# Editing a nanobody against a Micrococcales immunoglobulin-like domain

The target is a bacterial spore germination immunoglobulin-like domain-containing protein from Micrococcales.

Target sequence: MTRRRLPRIAALSGPEAAYAQHVEVHSPVSAGPAALTWTLTLVAADGSPLAESRTTSPDFPVPLADIAQVHLDVVGLVQTGEWEPVATVDGGARFRAAVHATPPPD

Starting nanobody, numbered sequentially rather than by an antibody scheme: QVQLVESGGGLVQAGGSLRLSCAASGITGEIRAMAWYRQDPGKQRALVARIFRNGRIKYDDSVKGRFTISRDNAKNTVHLQMNSLKPEDTAVYYCNAAIGEDFNHYWGQGTQVTVSS

Co-folded model of the target and the binder:
């Protein structure tokens, strides 16, 4: 067996999360009546995935940043860039934003 | 089954105050964050304030200094103190909770806040 399961985002240590350069959010899929499942991936500078989580929300408009924010905060990441569309090989829509390992200064 | 119940909305004159409350029940995991969102007609819901399990707080810039999010000792109730209200604050306000290791989002039914000039 050559494939490894990615850890969930919340399972990363601070040093592990610090390798993340981007968070990606994939197009949601239906999770039942009035519910959507979102897939979030933390991605390193070389494009390799570090962690992946799936989360469920109601089926109504919510900004991408709000879907991602709680996952980022728990592991000490902050979003530093705006959401940009990403070309996909699988035909699903994907958006990414830059992240950085540090609390923002106040 | 997780339920979020908002209260405290209503009609108030500009410059006035309201206190929104949201109680969560049926919780089957750890509440990671609770938040208040607002929705204007035809738009996505927008974050107003969020409080995380570790006590960190985030505010939208437009409400900073006027609104205060807090939670009760039980950590299953969140409040939004809304001071110096402006007509622009008129919206439906929704309570949100992110629960469990997958951060599943739950929402209340919403409470109307109307600020008259």
């Amino acid at each position: 067996m050559t494939r490894r399961r990615l850890p969930r985002i919340a399972a990363l240590s601070g040093p592990e999360a610090a390798y993340a350069q981007h968070v990606e959010v994939h197009s949601p899929v239906s999770a039942g009546p009035a519910a959507l499942t979102w897939t979030l991936t933390l991605v390193a500078a070389d494009g390799s995935p570090l962690a992946e989580s799936r989360t469920t929300s109601p089926d109504f408009p919510v900004p991408l940043a709000d879907i991602a924010q709680v996952h980022l905060d728990v592991v000490g990441l902050v979003q530093t860039g705006e959401w940009e569309p990403v070309a996909t090989v699988d035909g699903g829509a994907r958006f990414r934003a830059a992240v950085h390992a540090t609390p923002p200064p106040d | 089954q997780v339920q979020l119940v908002e209260s405290g909305g209503g009609l108030v004159q500009a410059g006035g105050s309201l206190r929104l409350s949201c109680a969560a029940s049926g919780i089957t995991g750890e509440i990671r964050a609770m938040a208040w969102y607002r929705q204007d007609p035809g738009k996505q819901r927008a974050l107003v304030a969020r409080i995380f399990r570790n006590g960190r707080i985030k505010y939208d810039d437009s409400v900073k200094g006027r609104f205060t999010i807090s939670r009760d000792n039980a950590k299953n109730t969140v409040h939004l103190q809304m001071n110096s209200l402006k007509p622009e604050d008129t919206a439906v306000y929704y309570c949100n909770a992110a629960i469990g290791e997958d951060f599943n989002h739950y929402w209340g039914q919403g409470t109307q806040v109307t600020v008259s000039s």

All structures and binding effects here come from computation, not measurement.

## CDR2, the base of CDR3 and the target's helix

What does R56T do to affinity for the target? It lowers predicted affinity relative to the incumbent, the best design so far, which here is the starting nanobody. The binder's R56, in CDR2, forms a salt bridge with the target's D73. Threonine is short and uncharged, so it cannot replace that pairing, and the mutant has no dependable modelled pose. Losing the bridge is the likely cause, and arginine stays.

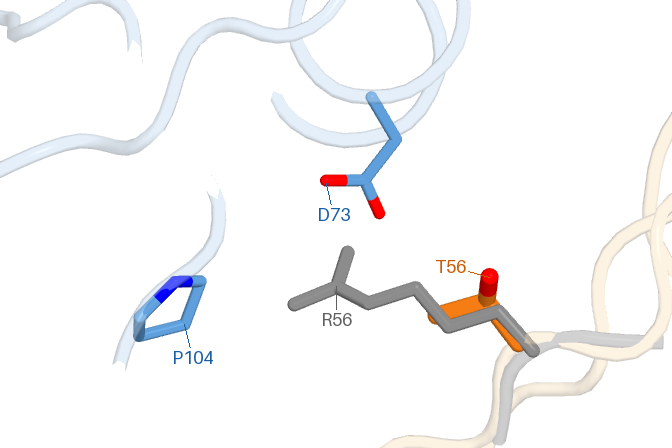
R56T near the target's D73 and P104, with the mutant laid onto the earlier pose, the old side chain gray, the new one orange and target residues blue. The close-ups each come from a single predicted structure, whose polar contacts are dashed; the text goes by what most predictions agree on, which may be fewer bonds.

What is the verdict on R50K/R56S/N104G? Detrimental, by prediction. In the incumbent's CDR2, R50 rests against the target's V70 and R56 pairs with its D73, while N104 in CDR3 hydrogen-bonds to the backbone of the target's T56. The mutant's placement is too uncertain to show what survives. Removing R56 again may be explanation enough, but the edits cannot be judged separately, and none is kept.

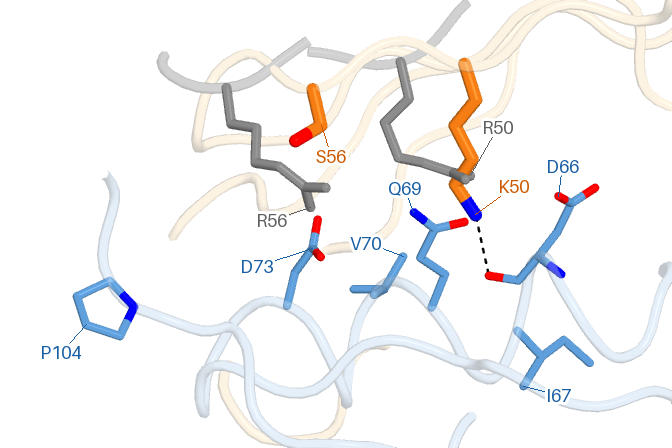
R50K and R56S, with the target's D66, Q69, V70 and D73.

Is there any binding benefit from A98R? Yes, a predicted benefit, and this mutant becomes the incumbent. Position 98, at the base of CDR3, touches the target's V70 as either alanine or arginine. Elsewhere, the binder's A33 reaches that same valine, H105 meets the target's V62, and W107 trades packing on the target's P58 for a hydrogen bond to its S57. The binder's Q44 leaves the target's P61. The gain may come from this wider resettling, since position 98 keeps the same partner.

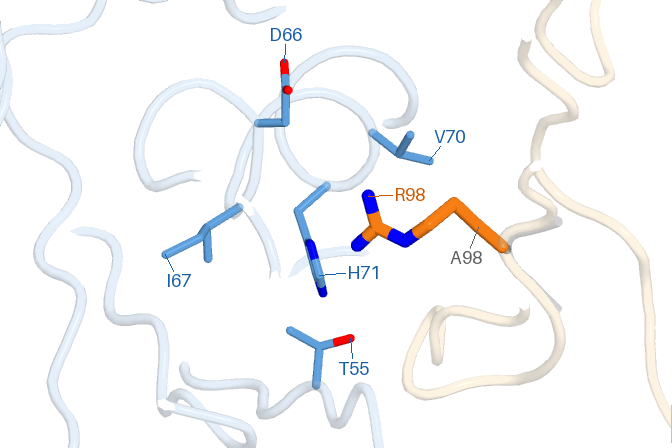
A98R among the target's T55, D66, I67, V70 and H71.

In which direction does R50W push binding? Steeply downward in the prediction, so R50 stays. The flexible arginine lies against the target's V70. Tryptophan is also capable of covering a valine, but its broad, rigid ring may not fit against this stretch of helix. With no reliable pose for the mutant, crowding remains a guess.

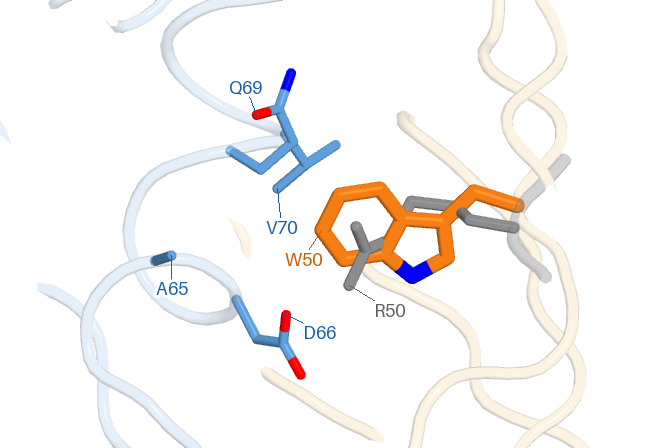
R50W beside the target's A65, D66, Q69 and V70.

## The tip of CDR3

If we introduced R50E/E101L/D102N, should we expect the binder to improve? No, expect a large decline. The incumbent's E101 and D102 both form salt bridges with the target's R8, and these edits neutralize both. Meanwhile, position 50 turns negative near the target's acidic D66. Either change could plausibly hurt, but the mutant cannot be placed with confidence and the blame cannot be divided. The incumbent stands.

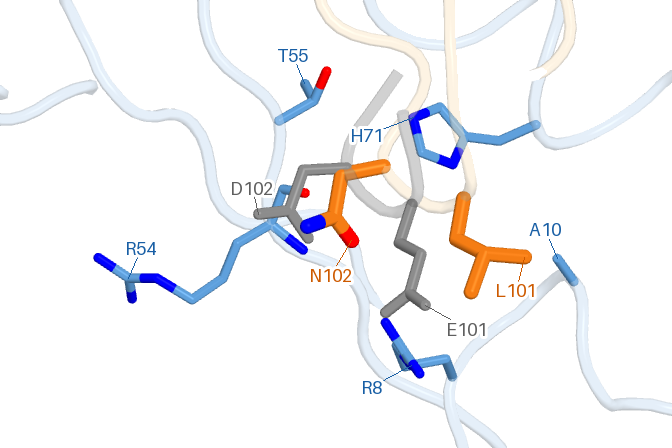
E101L and D102N, with the target's R8, A10, R54, T55 and H71.

What does F103I do to affinity for the target? It raises predicted affinity, and the edit is carried forward. The binder's F103 contacts the target's A10, V70, H71 and V74. Isoleucine retains V70 and H71, along with a backbone hydrogen bond to the target's T55. The binder's R32 now covers the target's V74 and F52 gains packing on its Q69, though K58 loses a hydrogen bond there. A more compact hydrophobic side chain may let neighboring loops settle onto the helix.

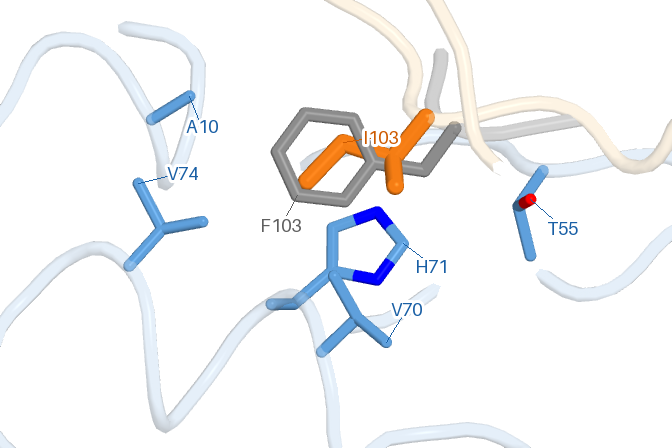
F103I amid the target's A10, T55, V70, H71 and V74.

What is the verdict on D102W? It is predicted to be severely detrimental, and is dropped. The binder's D102 pairs with the target's R8 while making backbone hydrogen bonds to its T55 and H71. Tryptophan removes the charge and puts a large ring into this polar arrangement. No trustworthy pose emerges, so the lost salt bridge, the added bulk or both could be responsible.

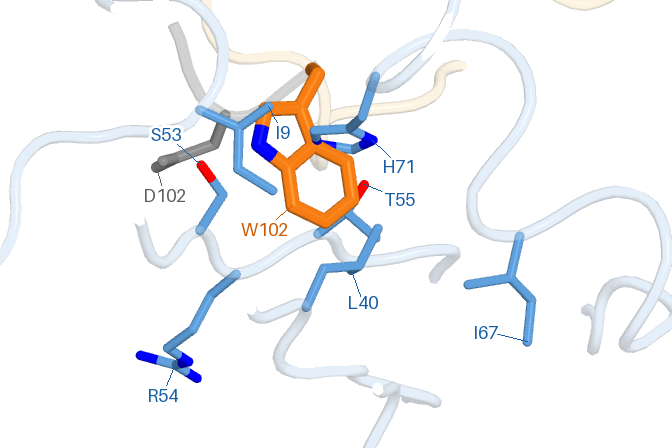
D102W, laid onto the earlier pose, near the target's I9, L40, R54, T55, I67 and H71.

## The target's strand edge and the CDR2 rim

Is there any binding benefit from N54R/K58I/H105L? Yes, the predictions show one, and the incumbent takes all three edits. In CDR2, positions 54 and 58 only graze the target's D73 and Q69, respectively, before and after. In CDR3, L105 keeps histidine's backbone pairing with the target's T56 and its contact with S57, and adds nonpolar packing on the target's V62. The binder's N104 also settles against the target's T56, while I103 loses its hydrogen bond to the target's T55. Better packing along the strand may help, but no single edit can claim the gain.

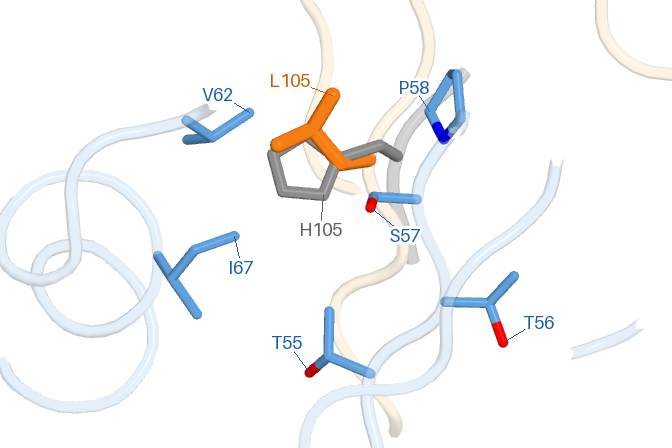
H105L beside the target's T56, S57, P58, V62 and I67.

In which direction does L105F push binding? Nowhere much; predicted binding stays put, and L105 remains. Phenylalanine preserves the backbone pairing with the target's T56 and the packing on its S57 and V62. It also reaches the target's I67, and the binder's Q44 picks up the target's P63. The site appears to have room for a ring, but the added contacts bring no clear reward.

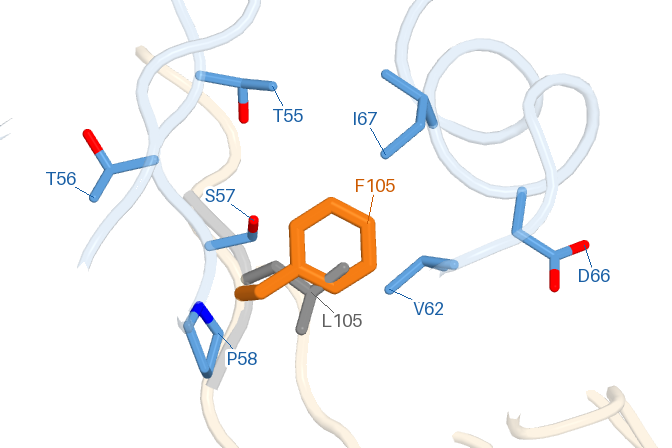
L105F with the target's T56, S57, V62, D66 and I67.

If we introduced R56Y/D102R/L105S, should we expect the binder to improve? No, expect a steep decline, leaving the incumbent in place. The binder's Y56 finds no lasting partner where arginine bridged to the target's D73. R102 brings a positive charge close to the target's R8, replacing attraction with likely repulsion. S105 keeps the backbone pairing with the target's T56 but no longer reaches its V62. Each change is a plausible contributor.

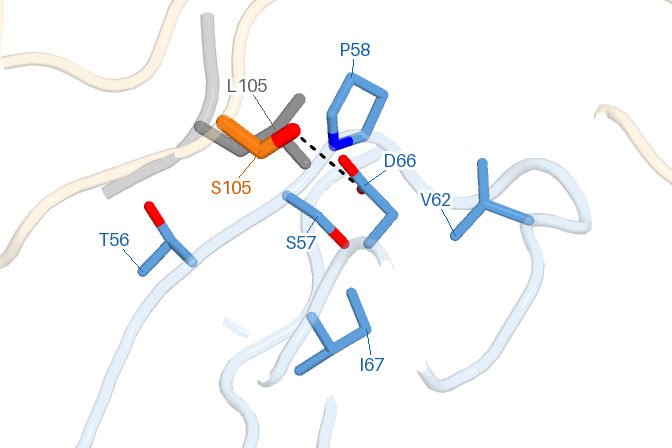
L105S near the target's T56, S57, P58, V62 and I67.

What does R50T/R53G/N104D do to affinity for the target? It leaves predicted affinity about unchanged, so the incumbent stays. The binder's R50 hydrogen-bonds to the target's Q69 and lies on its V70, whereas threonine merely brushes Q69. Position 53 has no persistent contact in either form. D104 holds the target's T56 as asparagine does, and the binder's L105 gains the target's I67. Arginine at 50 therefore seems dispensable, at least in this combination.

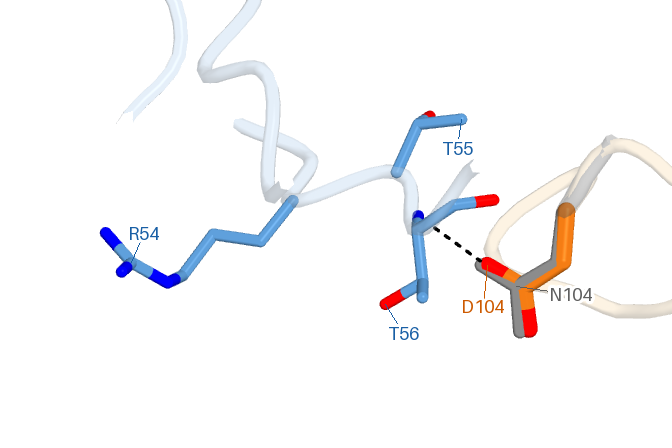
N104D alongside the target's R54, T55 and T56.

What is the verdict on N104D alone? Neutral in the prediction, and N104 stays for now. Asparagine and aspartate are similar in shape, and each packs against the target's T56 and hydrogen-bonds to its backbone. Shape and a hydrogen-bond acceptor appear to matter more here than charge.

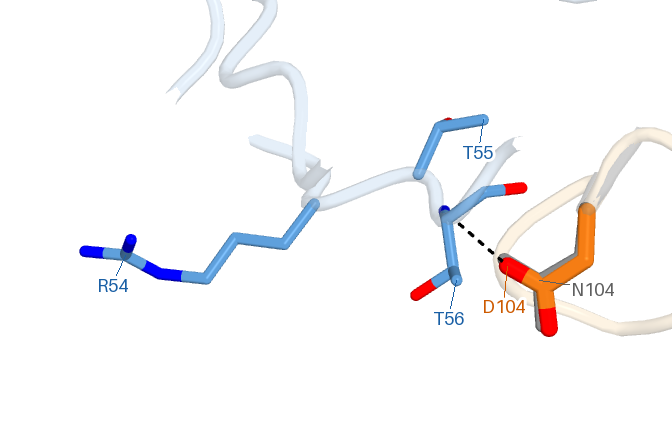
The single edit N104D, with the target's R54, T55 and T56.

Is there any binding benefit from I58D/R98L/L105I? None. It is predicted to be a serious liability and is discarded. The binder's D58 loses isoleucine's light touch on the target's Q69. L98 still meets the target's V70 but cannot make the hydrogen bonds that R98 now offers the backbone of its D66 and I67. I105 exchanges the target's V62 for its I67. Although the binder's I103 regains its bond to the target's T55, R50 loses its bond to the target's Q69 and R56 its bridge to the target's D73. This suggests a broadly loosened grip on the helix, with no single edit identifiable as the cause.

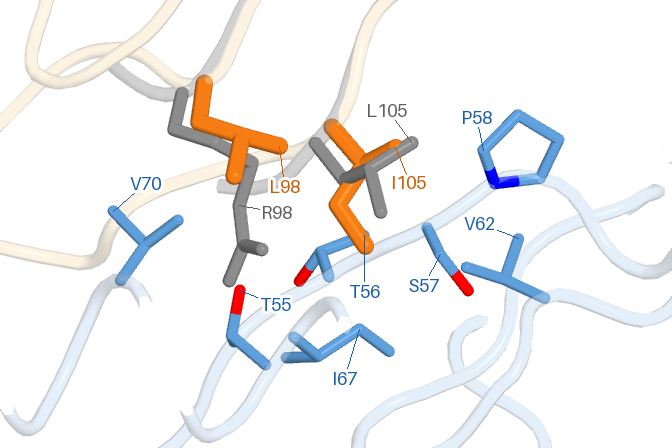
R98L and L105I, with the target's T56, S57, V62, I67 and V70.

## The loops around the target's V70 and V74

In which direction does R50K/F52V/R56Y push binding? Sharply downward, by prediction, so the incumbent is retained. These CDR2 positions all face the target's helix: R50 meets its Q69 and V70, F52 spreads across its Q69, V70 and D73, and R56 pairs with its D73. Valine offers much less surface than phenylalanine, and tyrosine lacks the positive charge. Those losses could explain the result, though the mutant's pose is too doubtful to confirm it.

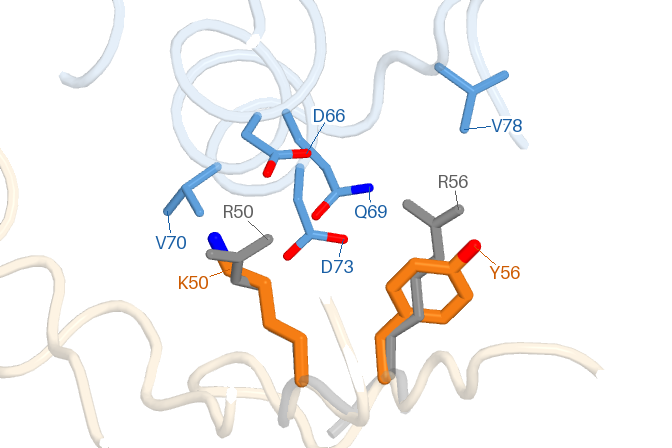
R50K and R56Y, laid onto the earlier pose, near the target's D66, Q69, V70 and D73.

If we introduced R98A/N104D/L105H, should we expect the binder to improve? Yes, improvement is expected, and this mutant becomes the incumbent. Positions 98 and 105 return to their starting residues. A98 gives up arginine's hydrogen bonds but still touches the target's V70, and D104 keeps its hold on the target's T56. H105 preserves leucine's contacts and adds the target's W38.

Elsewhere, the binder's R54 now hydrogen-bonds to the backbone of the target's V74, Y37 reaches the target's P63, and Y106 replaces W107 on the target's P58. Since N104D was neutral alone, the reversions or the combination probably matter. The earlier advantage of R98 seems to depend on the residues around it.

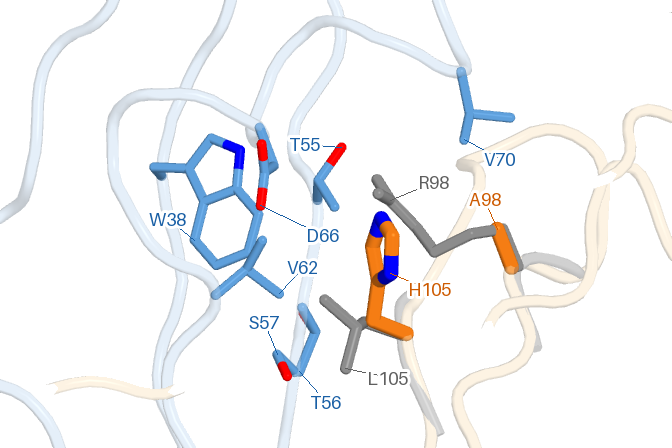
R98A and L105H among the target's W38, T56, S57, V62, D66 and V70.

What does R54G do to affinity for the target? It greatly lowers predicted affinity, so the binder keeps R54. This CDR2 arginine lies against the target's V74 and hydrogen-bonds to its backbone at the end of the helix. Glycine makes no lasting contact and may also loosen the loop. Distant contacts shift too, with the binder's Y37, H105 and Y106 leaving the target's P63, V62 and P58, respectively. R54 may thus help set the angle of the whole nanobody.

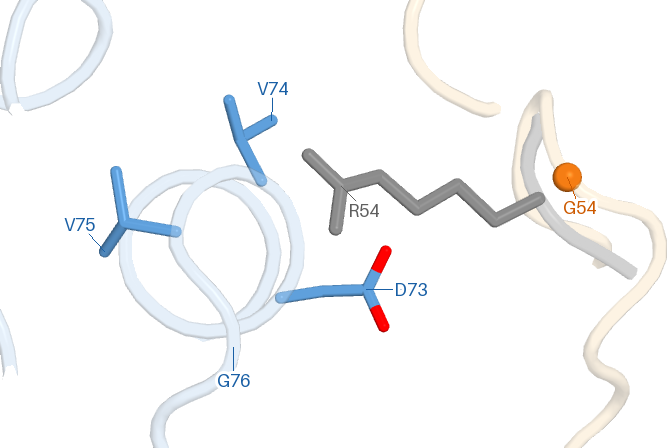
R54G by the target's D73, V74, V75 and G76.

What is the verdict on I103S/D104N/Y106H? Strongly detrimental in the prediction, and none of it is kept. The binder's S103 gains a backbone hydrogen bond to the target's T55 and still touches its V70 and H71, but loses V74. N104 behaves like aspartate, while H106 lets go of the target's P58. The binder's W107 also loses a hydrogen bond to the backbone of the target's F60. Given the earlier neutral swap at 104, reduced nonpolar packing at 103 or 106 is the likelier cause.

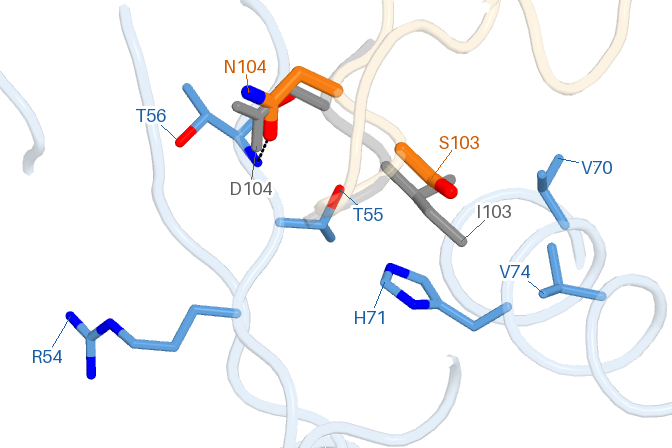
I103S and D104N, with the target's T55, T56, V70, H71 and V74.

## The whole interface

Which design comes out best? The one carrying N54R/K58I/F103I/N104D relative to the start. It is predicted to bind far better than the starting nanobody, and its interface is modelled with confidence.

Final sequence: QVQLVESGGGLVQAGGSLRLSCAASGITGEIRAMAWYRQDPGKQRALVARIFRRGRIIYDDSVKGRFTISRDNAKNTVHLQMNSLKPEDTAVYYCNAAIGEDIDHYWGQGTQVTVSS

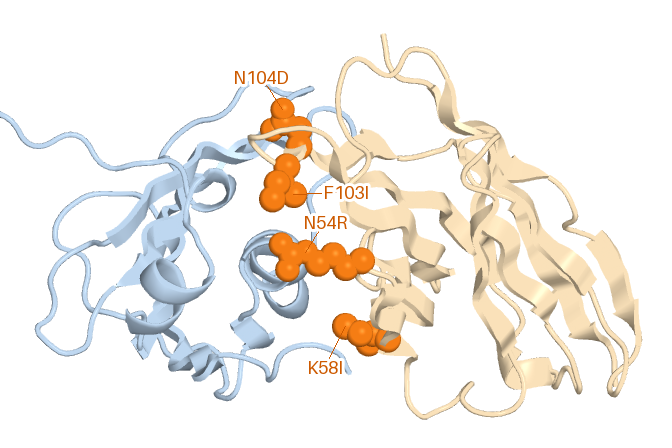
The final complex, with the target pale blue, the binder pale orange and side chains that differ from the start as orange spheres.

What does this target want from a binder? At the target's helix, the predictions favor arginine at binder position 56 to pair with the target's D73, and arginine at 54 to hold the backbone of its V74. The target's V70 is covered by the binder's A33, R50, F52, A98 and I103, with isoleucine preferred to phenylalanine at 103. Position 50 can tolerate a smaller residue, and the best choice at 98 depends on context.

Along CDR3, they favor aspartate at 102 opposite the target's R8, and either aspartate or asparagine at 104 against the target's T56. Position 105 needs to maintain backbone pairing with that threonine, ideally with a side chain that reaches the target's V62, as histidine, leucine and phenylalanine can. The binder's Y106 and W107 supply aromatic packing on the target's P58 and F60, respectively.

The predictions disfavor removing the positive charge at binder position 56, glycine at 54, and tryptophan at 50 or 102. Arginine at 102, serine at 103 or 105 and histidine at 106 also look risky, though these were tried only alongside other edits.